# Sixteen variants of a nanobody against a DUF2778 domain-containing protein

The target is a DUF2778 domain-containing protein from Burkholderiales, and the binder is a nanobody.

Target sequence: MPWEYSQRSGQLRFNGENVATAYSGTGAGRNNPDMEAHSNVGPIPRGQYRIGFARDTATYGPHVMSLAPVGNTGRGRTAFLVHGDNTRHDAPQGCIILPRNARNSMSSSHDTTLNVVE

Starting nanobody sequence: QVKLEESGGGSVQAGGSLRLSCAASGHTPSNYAMGWFRQVPGKEREGVARISRSDGFTWYADSVRDRFTISQDNAKNTVYLQMNSLKLEDTAIYYCTLEYYESPDSPELHTVWGQGTQVTVSS

Computed backbone of the complex, before any changes:
Amino acid sequence: MPWEYSQRSGQLRFNGENVATAYSGTGAGRNNPDMEAHSNVGPIPRGQYRIGFARDTATYGPHVMSLAPVGNTGRGRTAFLVHGDNTRHDAPQGCIILPRNARNSMSSSHDTTLNVVE
Amino acid sequence: QVKLEESGGGSVQAGGSLRLSCAASGHTPSNYAMGWFRQVPGKEREGVARISRSDGFTWYADSVRDRFTISQDNAKNTVYLQMNSLKLEDTAIYYCTLEYYESPDSPELHTVWGQGTQVTVSS
């Protein structure tokens, strides 16, 4: 069973079990499925993504994975990442904000598929 | 562009071993991960194993953990998949992959696929 992320609850699940509570989006768009198509505001859009390998970044901090849309996913938005929180506690570009222990679990998992659901 | 050359596939009896190799050549990025996917006819491709060039971090599917070992020779840009205790359900086409980002801050994941090599396990 792949990874599953709920836009509304922010719940990240693996094999049906809760792993962490995350968030995506900013302001009125934070965890708001109705705004998934709004660039720079809404959460990561529903659909399937491939989880890339983890790397350290200058801009987004350590242990960051990219989420590559599969098929017609993303609602015209791109550049989705999984990374740690920032001082503003927001994710305007639709990245999924996860603590390091959850990022470690995701990057070491046998399943590289993430399904984003409402 | 990077090119992948796979070798080592073939037929083996259950309980046996095979070693797959995949060499990357051409314009290779400074940081990348290499690995293996497999596909059983009528099913979707599934990840098998992956190794990160920079820190050697390895990842394995639960179905192959403790039986398969991925390793790398960074001087040759080559990865190996040692497949031990092979089972009938390991029969598949195995594809070498190379994943990279243009730079650490670049969000786009690029994936290069090999042409695949058949592994057949018989009883």

Every structure and every binding outcome below is computed from predicted complexes; none has been measured in the lab.

## 1. R50→T

Binder residues are counted straight along the chain, not by an antibody numbering scheme. R50 sits in CDR2, where its long side chain lies against the target's F53, a loop residue. The replacement puts a short, uncharged threonine there.

With R50→T in place, the binder plausibly binds the target worse, according to the prediction. T50 makes no lasting contact with the target. The likely reason is size: threonine is too short to replace the reach of arginine. The starting design remains the running best.

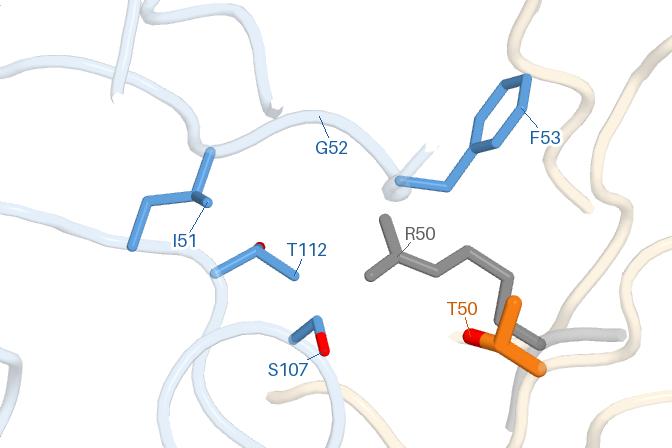
Close-up of R50→T, with the old side chain in gray, the new one in orange and target residues including F53, S107 and T112 in blue. Only one of the repeated predictions is pictured each time, with dashes for its possible hydrogen bonds; the text goes by what most predictions agree on, which may be fewer bonds.

## 2. P107→E

P107 is in CDR3. Its backbone hydrogen-bonds to the target's S66, and its ring rests against A79 and L81. Glutamate brings a longer, negatively charged side chain to this spot.

With P107→E in place, binding to the target is predicted to be about the same as for the running best. E107 keeps the backbone bond to S66 and the contacts with A79 and L81, and adds a hydrogen bond to the target's Y60. Elsewhere, the binder's N31 now meets F53. These additions bring no predicted gain, and the contacts alone don't explain why. The replacement is not carried forward.

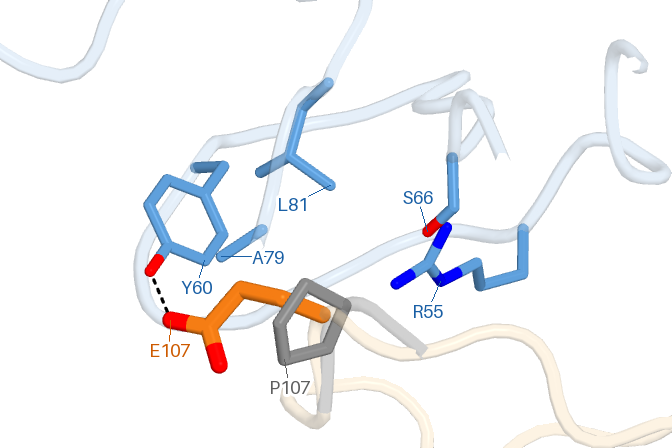
Close-up of P107→E, with the target's Y60, S66, A79 and L81.

## 3. Y32→M / F57→Y

Two replacements come together. Y32, in CDR1, only grazes the target's F53; it becomes methionine. F57, in CDR2, lies against S108 on a target helix; it becomes tyrosine, which is the same ring with a hydroxyl added.

As a variant of the running best, Y32→M / F57→Y is predicted to be an equally effective binder of the target. M32 still only brushes F53, and Y57 still lies against S108, with no new hydrogen bond from its hydroxyl. N31 gains contact with F53. The level result probably reflects how little changes at either position. The running best stays as it was.

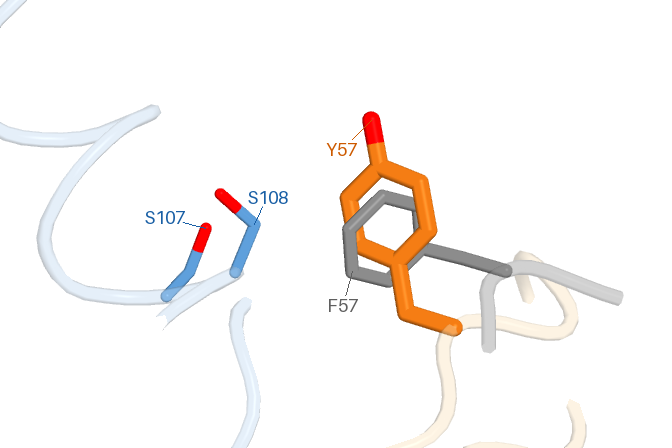
Close-up of F57→Y, with the target's S107 and S108.

## 4. S106→P / L109→F

Both positions are in CDR3. The backbone of S106 hydrogen-bonds to the target's R55, and the side chain of L109 sits against G52 and A68. The variant places a rigid proline at 106 and a bulkier, aromatic phenylalanine at 109.

With S106→P / L109→F in place, the binder plausibly binds the target much worse, by prediction. The model no longer settles on a reliable arrangement of the two proteins, so there are no new contacts to read. Proline cannot donate a backbone hydrogen bond and phenylalanine needs more room, so either could be responsible; the pair doesn't separate them. Neither is kept.

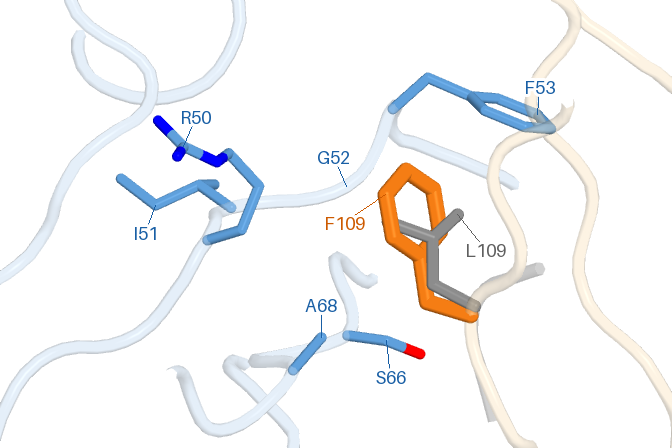
Close-up of L109→F, with the variant laid onto the earlier design's pose, near the target's G52, F53 and A68.

## 5. W59→L / Y101→F

W59, in CDR2, hydrogen-bonds to the backbone of the target's S109 and lies against H110. Y101, in CDR3, hydrogen-bonds to R55 and to the backbone of F53 and S66, while its ring covers all three residues. Leucine removes the indole of W59; phenylalanine removes only the hydroxyl of Y101.

With W59→L / Y101→F in place, binding to the target is predicted to be much weaker than for the running best. Again the modelled placement is too uncertain to interpret. Both replacements take away hydrogen-bonding groups, a plausible cause, but their shares can't be told apart. The running best is unchanged.

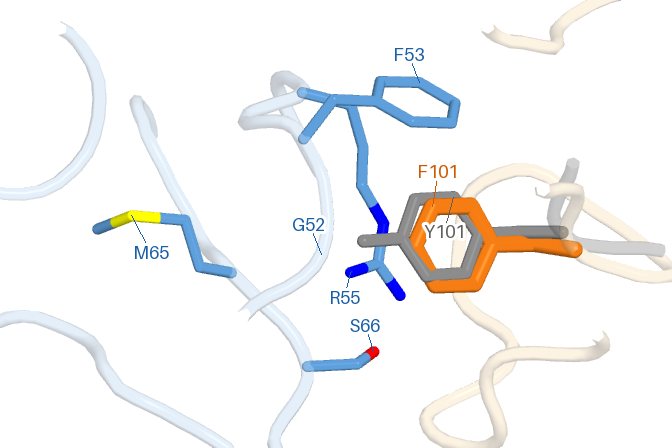
Close-up of Y101→F, with the target's F53, R55 and S66.

## 6. Y101→S

Here Y101 changes alone, from the same hydrogen-bonded, well-packed starting point. Serine keeps a hydroxyl but has no ring and far less reach.

As a variant of the running best, Y101→S is predicted to be a weaker binder of the target. S101 just skims F53 and R55, and all of the tyrosine's hydrogen bonds are gone. L109 also loses its contact with G52. There are compensations: N31 reaches F53, F57 reaches S107, and E99 hydrogen-bonds to the backbone of F53. They don't appear to make up for the missing aromatic ring and its hydroxyl. Y101 stays.

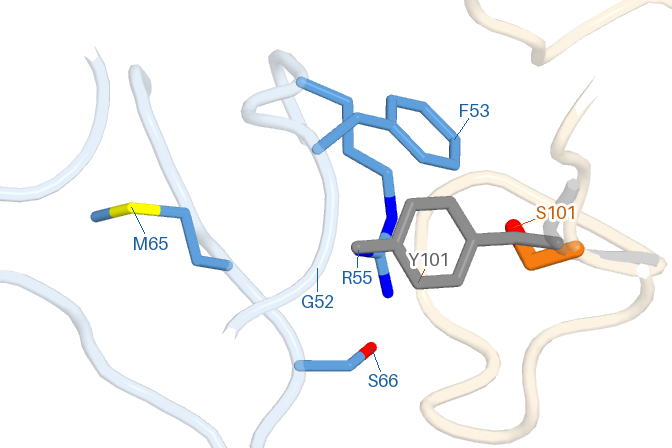
Close-up of Y101→S, with the target's F53, R55 and S66.

## 7. A33→T / E108→Y

A33, in CDR1, is a small residue against the target's F53. E108, in CDR3, has no lasting contact with the target. The variant makes the first a threonine and the second a tyrosine.

With A33→T / E108→Y in place, the binder plausibly binds the target better, by prediction. Y108 now lies against A79, while T33 merely grazes F53. The binder's R50 also picks up contact with T112. An aromatic side chain that covers A79, where a charged one touched nothing, is a likely contributor, though the pair leaves the credit unassigned. Both replacements are carried forward in the new running best.

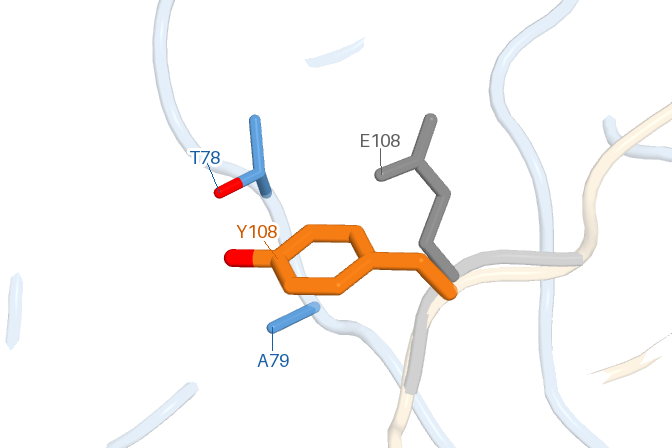
Close-up of E108→Y, with the target's T78 and A79.

## 8. F57→R

In the new running best, F57 lies against the target's H110. Arginine swaps its greasy ring for a long, positively charged side chain.

With F57→R in place, binding to the target is predicted to be stronger than for the running best. R57 hydrogen-bonds to S108. Nearby, the binder's R50 gives up T112 and hydrogen-bonds to the backbone of S109, and W59 hydrogen-bonds to the backbone of S108. A polar side chain probably suits this serine-rich stretch better than a purely hydrophobic one. R57 joins the running best.

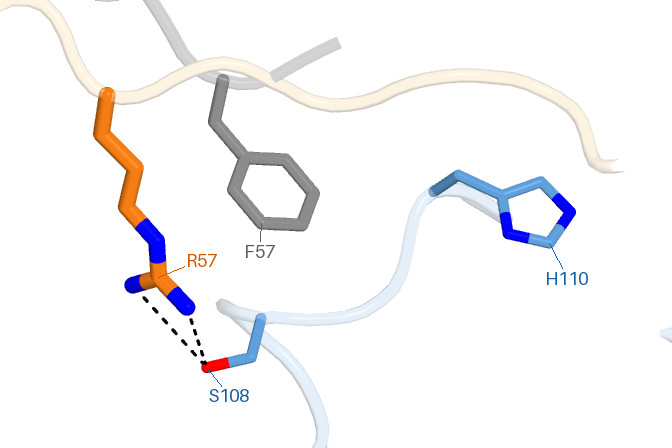
Close-up of F57→R, with the target's S108 and H110.

## 9. Y32→L / R50→S

Y32 still only skims the target's F53. The binder's R50 now has its hydrogen bond to the backbone of S109. Leucine replaces the first, and short, uncharged serine the second.

As a variant of the running best, Y32→L / R50→S is predicted to be a much weaker binder of the target. No dependable arrangement emerges from the model, so the new contacts can't be described. Serine's lack of reach at position 50 is a reasonable suspect, but the variant doesn't isolate it from the change at 32. Neither replacement is kept.

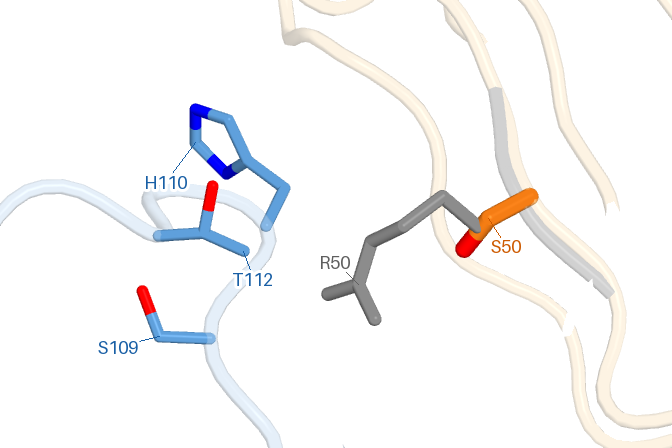
Close-up of R50→S, with the variant laid onto the earlier design's pose, near the target's S109, H110 and T112.

## 10. T33→V

T33, carried in CDR1 since the seventh variant, now rests against the target's F53. Valine is nearly the same size but exchanges the hydroxyl for a methyl group.

With T33→V in place, the binder plausibly binds the target better, by prediction. V33 keeps its place against F53, and E99 of CDR3 now meets the same ring. A nonpolar side chain is likely the more comfortable neighbor for an aromatic one. V33 enters the running best.

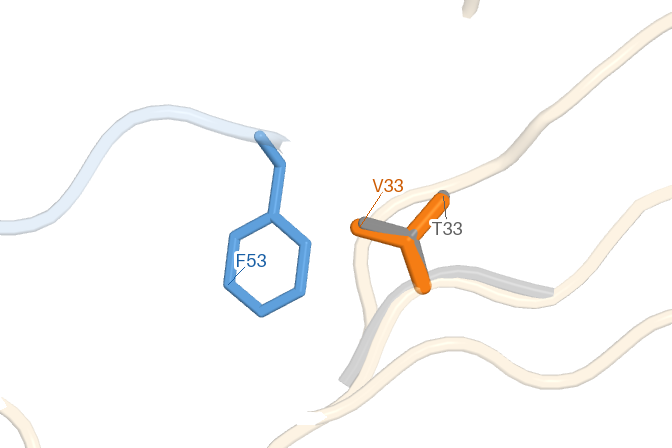
Close-up of T33→V, with the target's F53.

## 11. W59→N

In the running best, W59 hydrogen-bonds to the backbone of the target's S107 and lies against S108 and H110. Asparagine is polar but much smaller.

With W59→N in place, binding to the target is predicted to be weaker than for the running best. N59 does hydrogen-bond to the backbone of S108, but the broad contact with S108 and H110 is gone. Farther off, the target's R50 loses both its salt bridge with the binder's E99 and its contact with F37. A hydrogen bond alone probably can't stand in for the tryptophan's large surface. W59 is retained.

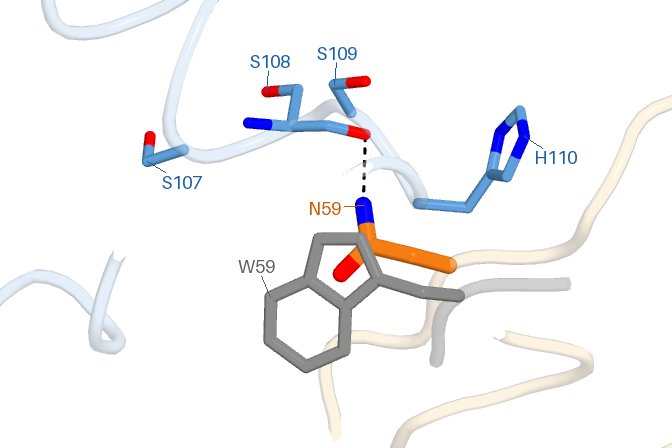
Close-up of W59→N, with the target's S107, S108 and H110.

## 12. V33→R

V33 lies against the target's F53. Arginine is far longer and carries a positive charge.

As a variant of the running best, V33→R is predicted to be a weaker binder of the target. R33 still touches F53 and adds a hydrogen bond to the backbone of I51. Meanwhile, the binder's R50 loses its hydrogen bond to the backbone of S109 and moves against T112 instead. The bulk and charge at 33 may disturb neighboring contacts more than the new bond repays. V33 stays.

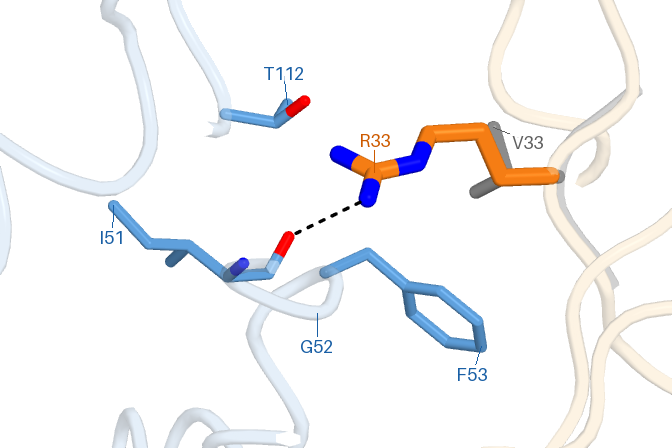
Close-up of V33→R, with the target's I51, F53 and T112.

## 13. E99→G

E99, in CDR3, forms a salt bridge with the target's R50 and lies against F53. Glycine leaves no side chain at all.

With E99→G in place, the binder plausibly binds the target much worse, by prediction. G99 has no lasting contact with the target, the whole binder shifts in the model, and F37 loses the target's R50. An empty position between R50 and F53 probably leaves this part of the interface without support. E99 is kept.

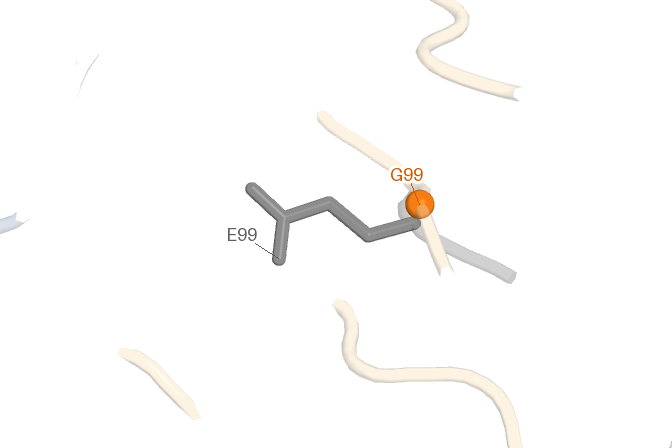
Close-up of E99→G, with the old binder laid onto the new pose and no target residue close enough to be drawn.

## 14. E99→W

The same position is replaced again, from the same running best. Tryptophan has no negative charge to pair with the target's R50, but offers a large aromatic surface.

With E99→W in place, binding to the target is predicted to be about the same as for the running best. W99 covers both R50 and F53. The binder's own R50 now hydrogen-bonds to the backbone of H110, and A61 also meets H110, while F37 loses the target's R50. Broad aromatic contact seems able to substitute for the salt bridge. The running best keeps E99.

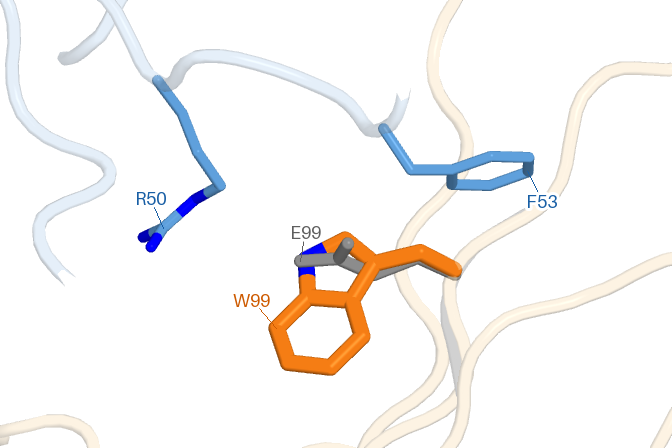
Close-up of E99→W, with the target's R50 and F53.

## 15. Y101→N / P104→T

Y101 still holds R55, F53 and S66 through hydrogen bonds and ring contacts. P104, also in CDR3, hydrogen-bonds to R55 through its backbone. They become asparagine and threonine.

As a variant of the running best, Y101→N / P104→T is predicted to be a much weaker binder of the target. N101 keeps only a hydrogen bond to S66, whereas T104 preserves the backbone bond to R55. The binder's R50 loses S109, and E99 loses F53. The missing aromatic ring is a likely factor, though the two replacements aren't separated. Neither is carried forward.

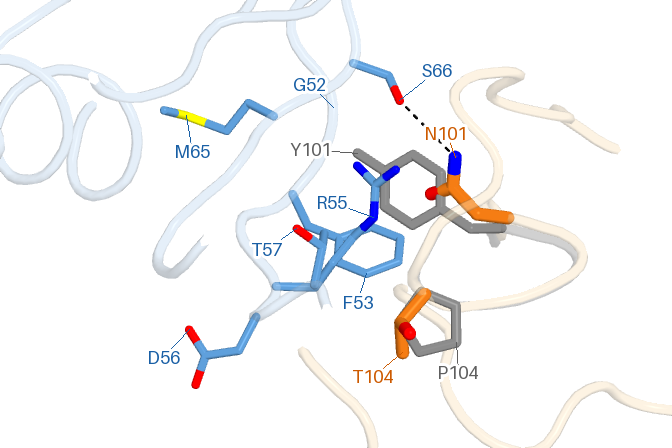
Close-up of Y101→N / P104→T, with the target's F53, R55 and S66.

## 16. D105→N / Y108→K

D105, in CDR3, hydrogen-bonds to T59 and to the backbone of A58 and T59, and lies against both. Y108 rests against A79. Asparagine removes the charge at 105; lysine replaces an aromatic ring with a flexible, positively charged chain.

With D105→N / Y108→K in place, the binder plausibly binds the target much worse, by prediction. N105 keeps the hydrogen bonds but loses its packing against T59. K108 leaves A79 and barely reaches S66, and E99 loses F53. Losing the negative charge at 105 and the ring at 108 may each matter; the pair can't say which dominates.

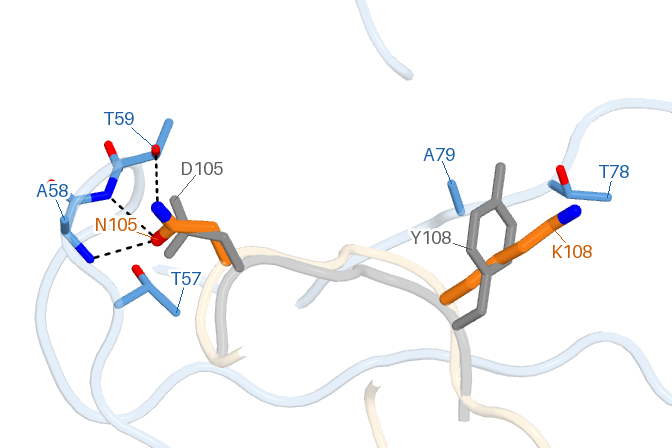
Close-up of D105→N / Y108→K, with the target's A58, T59 and A79.

## The overall best

The best design is the one reached with T33→V. It differs from the start by A33→V, F57→R and E108→Y, and is predicted to bind far more strongly than the starting nanobody.

Final nanobody sequence: QVKLEESGGGSVQAGGSLRLSCAASGHTPSNYVMGWFRQVPGKEREGVARISRSDGRTWYADSVRDRFTISQDNAKNTVYLQMNSLKLEDTAIYYCTLEYYESPDSPYLHTVWGQGTQVTVSS

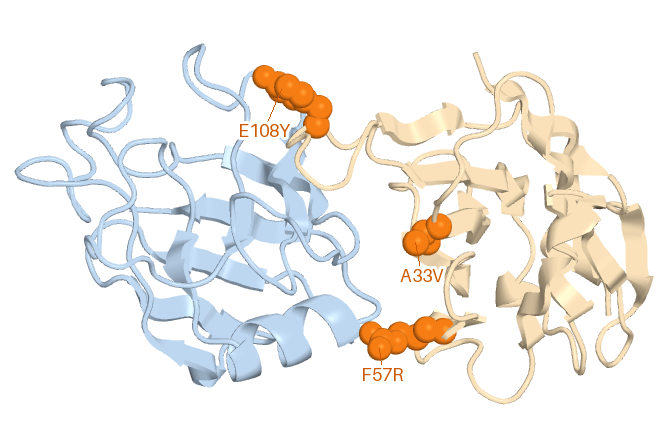
The whole final complex, with the target in pale blue, the binder in pale orange and the side chains that differ from the start as orange spheres.

## What this target wants from a binder

The predictions favor a small, nonpolar side chain at 33 against the target's F53: valine does better than threonine, and arginine does worse. At 101 they favor tyrosine, whose ring and hydroxyl together engage F53, R55 and S66; serine alone is clearly weaker.

Along the target's S107–H110 stretch, they favor a broad tryptophan at 59 and a long, polar arginine at 57. Arginine also looks valuable at 50, where threonine is weaker and serine fails in a pair.

Position 99 needs a side chain that engages the target's R50 and F53. Glutamate and tryptophan both serve; glycine is best avoided. Tyrosine at 108 and aspartate at 105 look worth keeping, with less certainty, because their changes were only tried in pairs. The same caution applies to S106 and L109. Positions 32 and 107 appear more tolerant, though leucine at 32 appears only in a much weaker pair.

Overall, the predictions favor keeping the large contacts whole: a single new hydrogen bond rarely pays for a lost aromatic surface.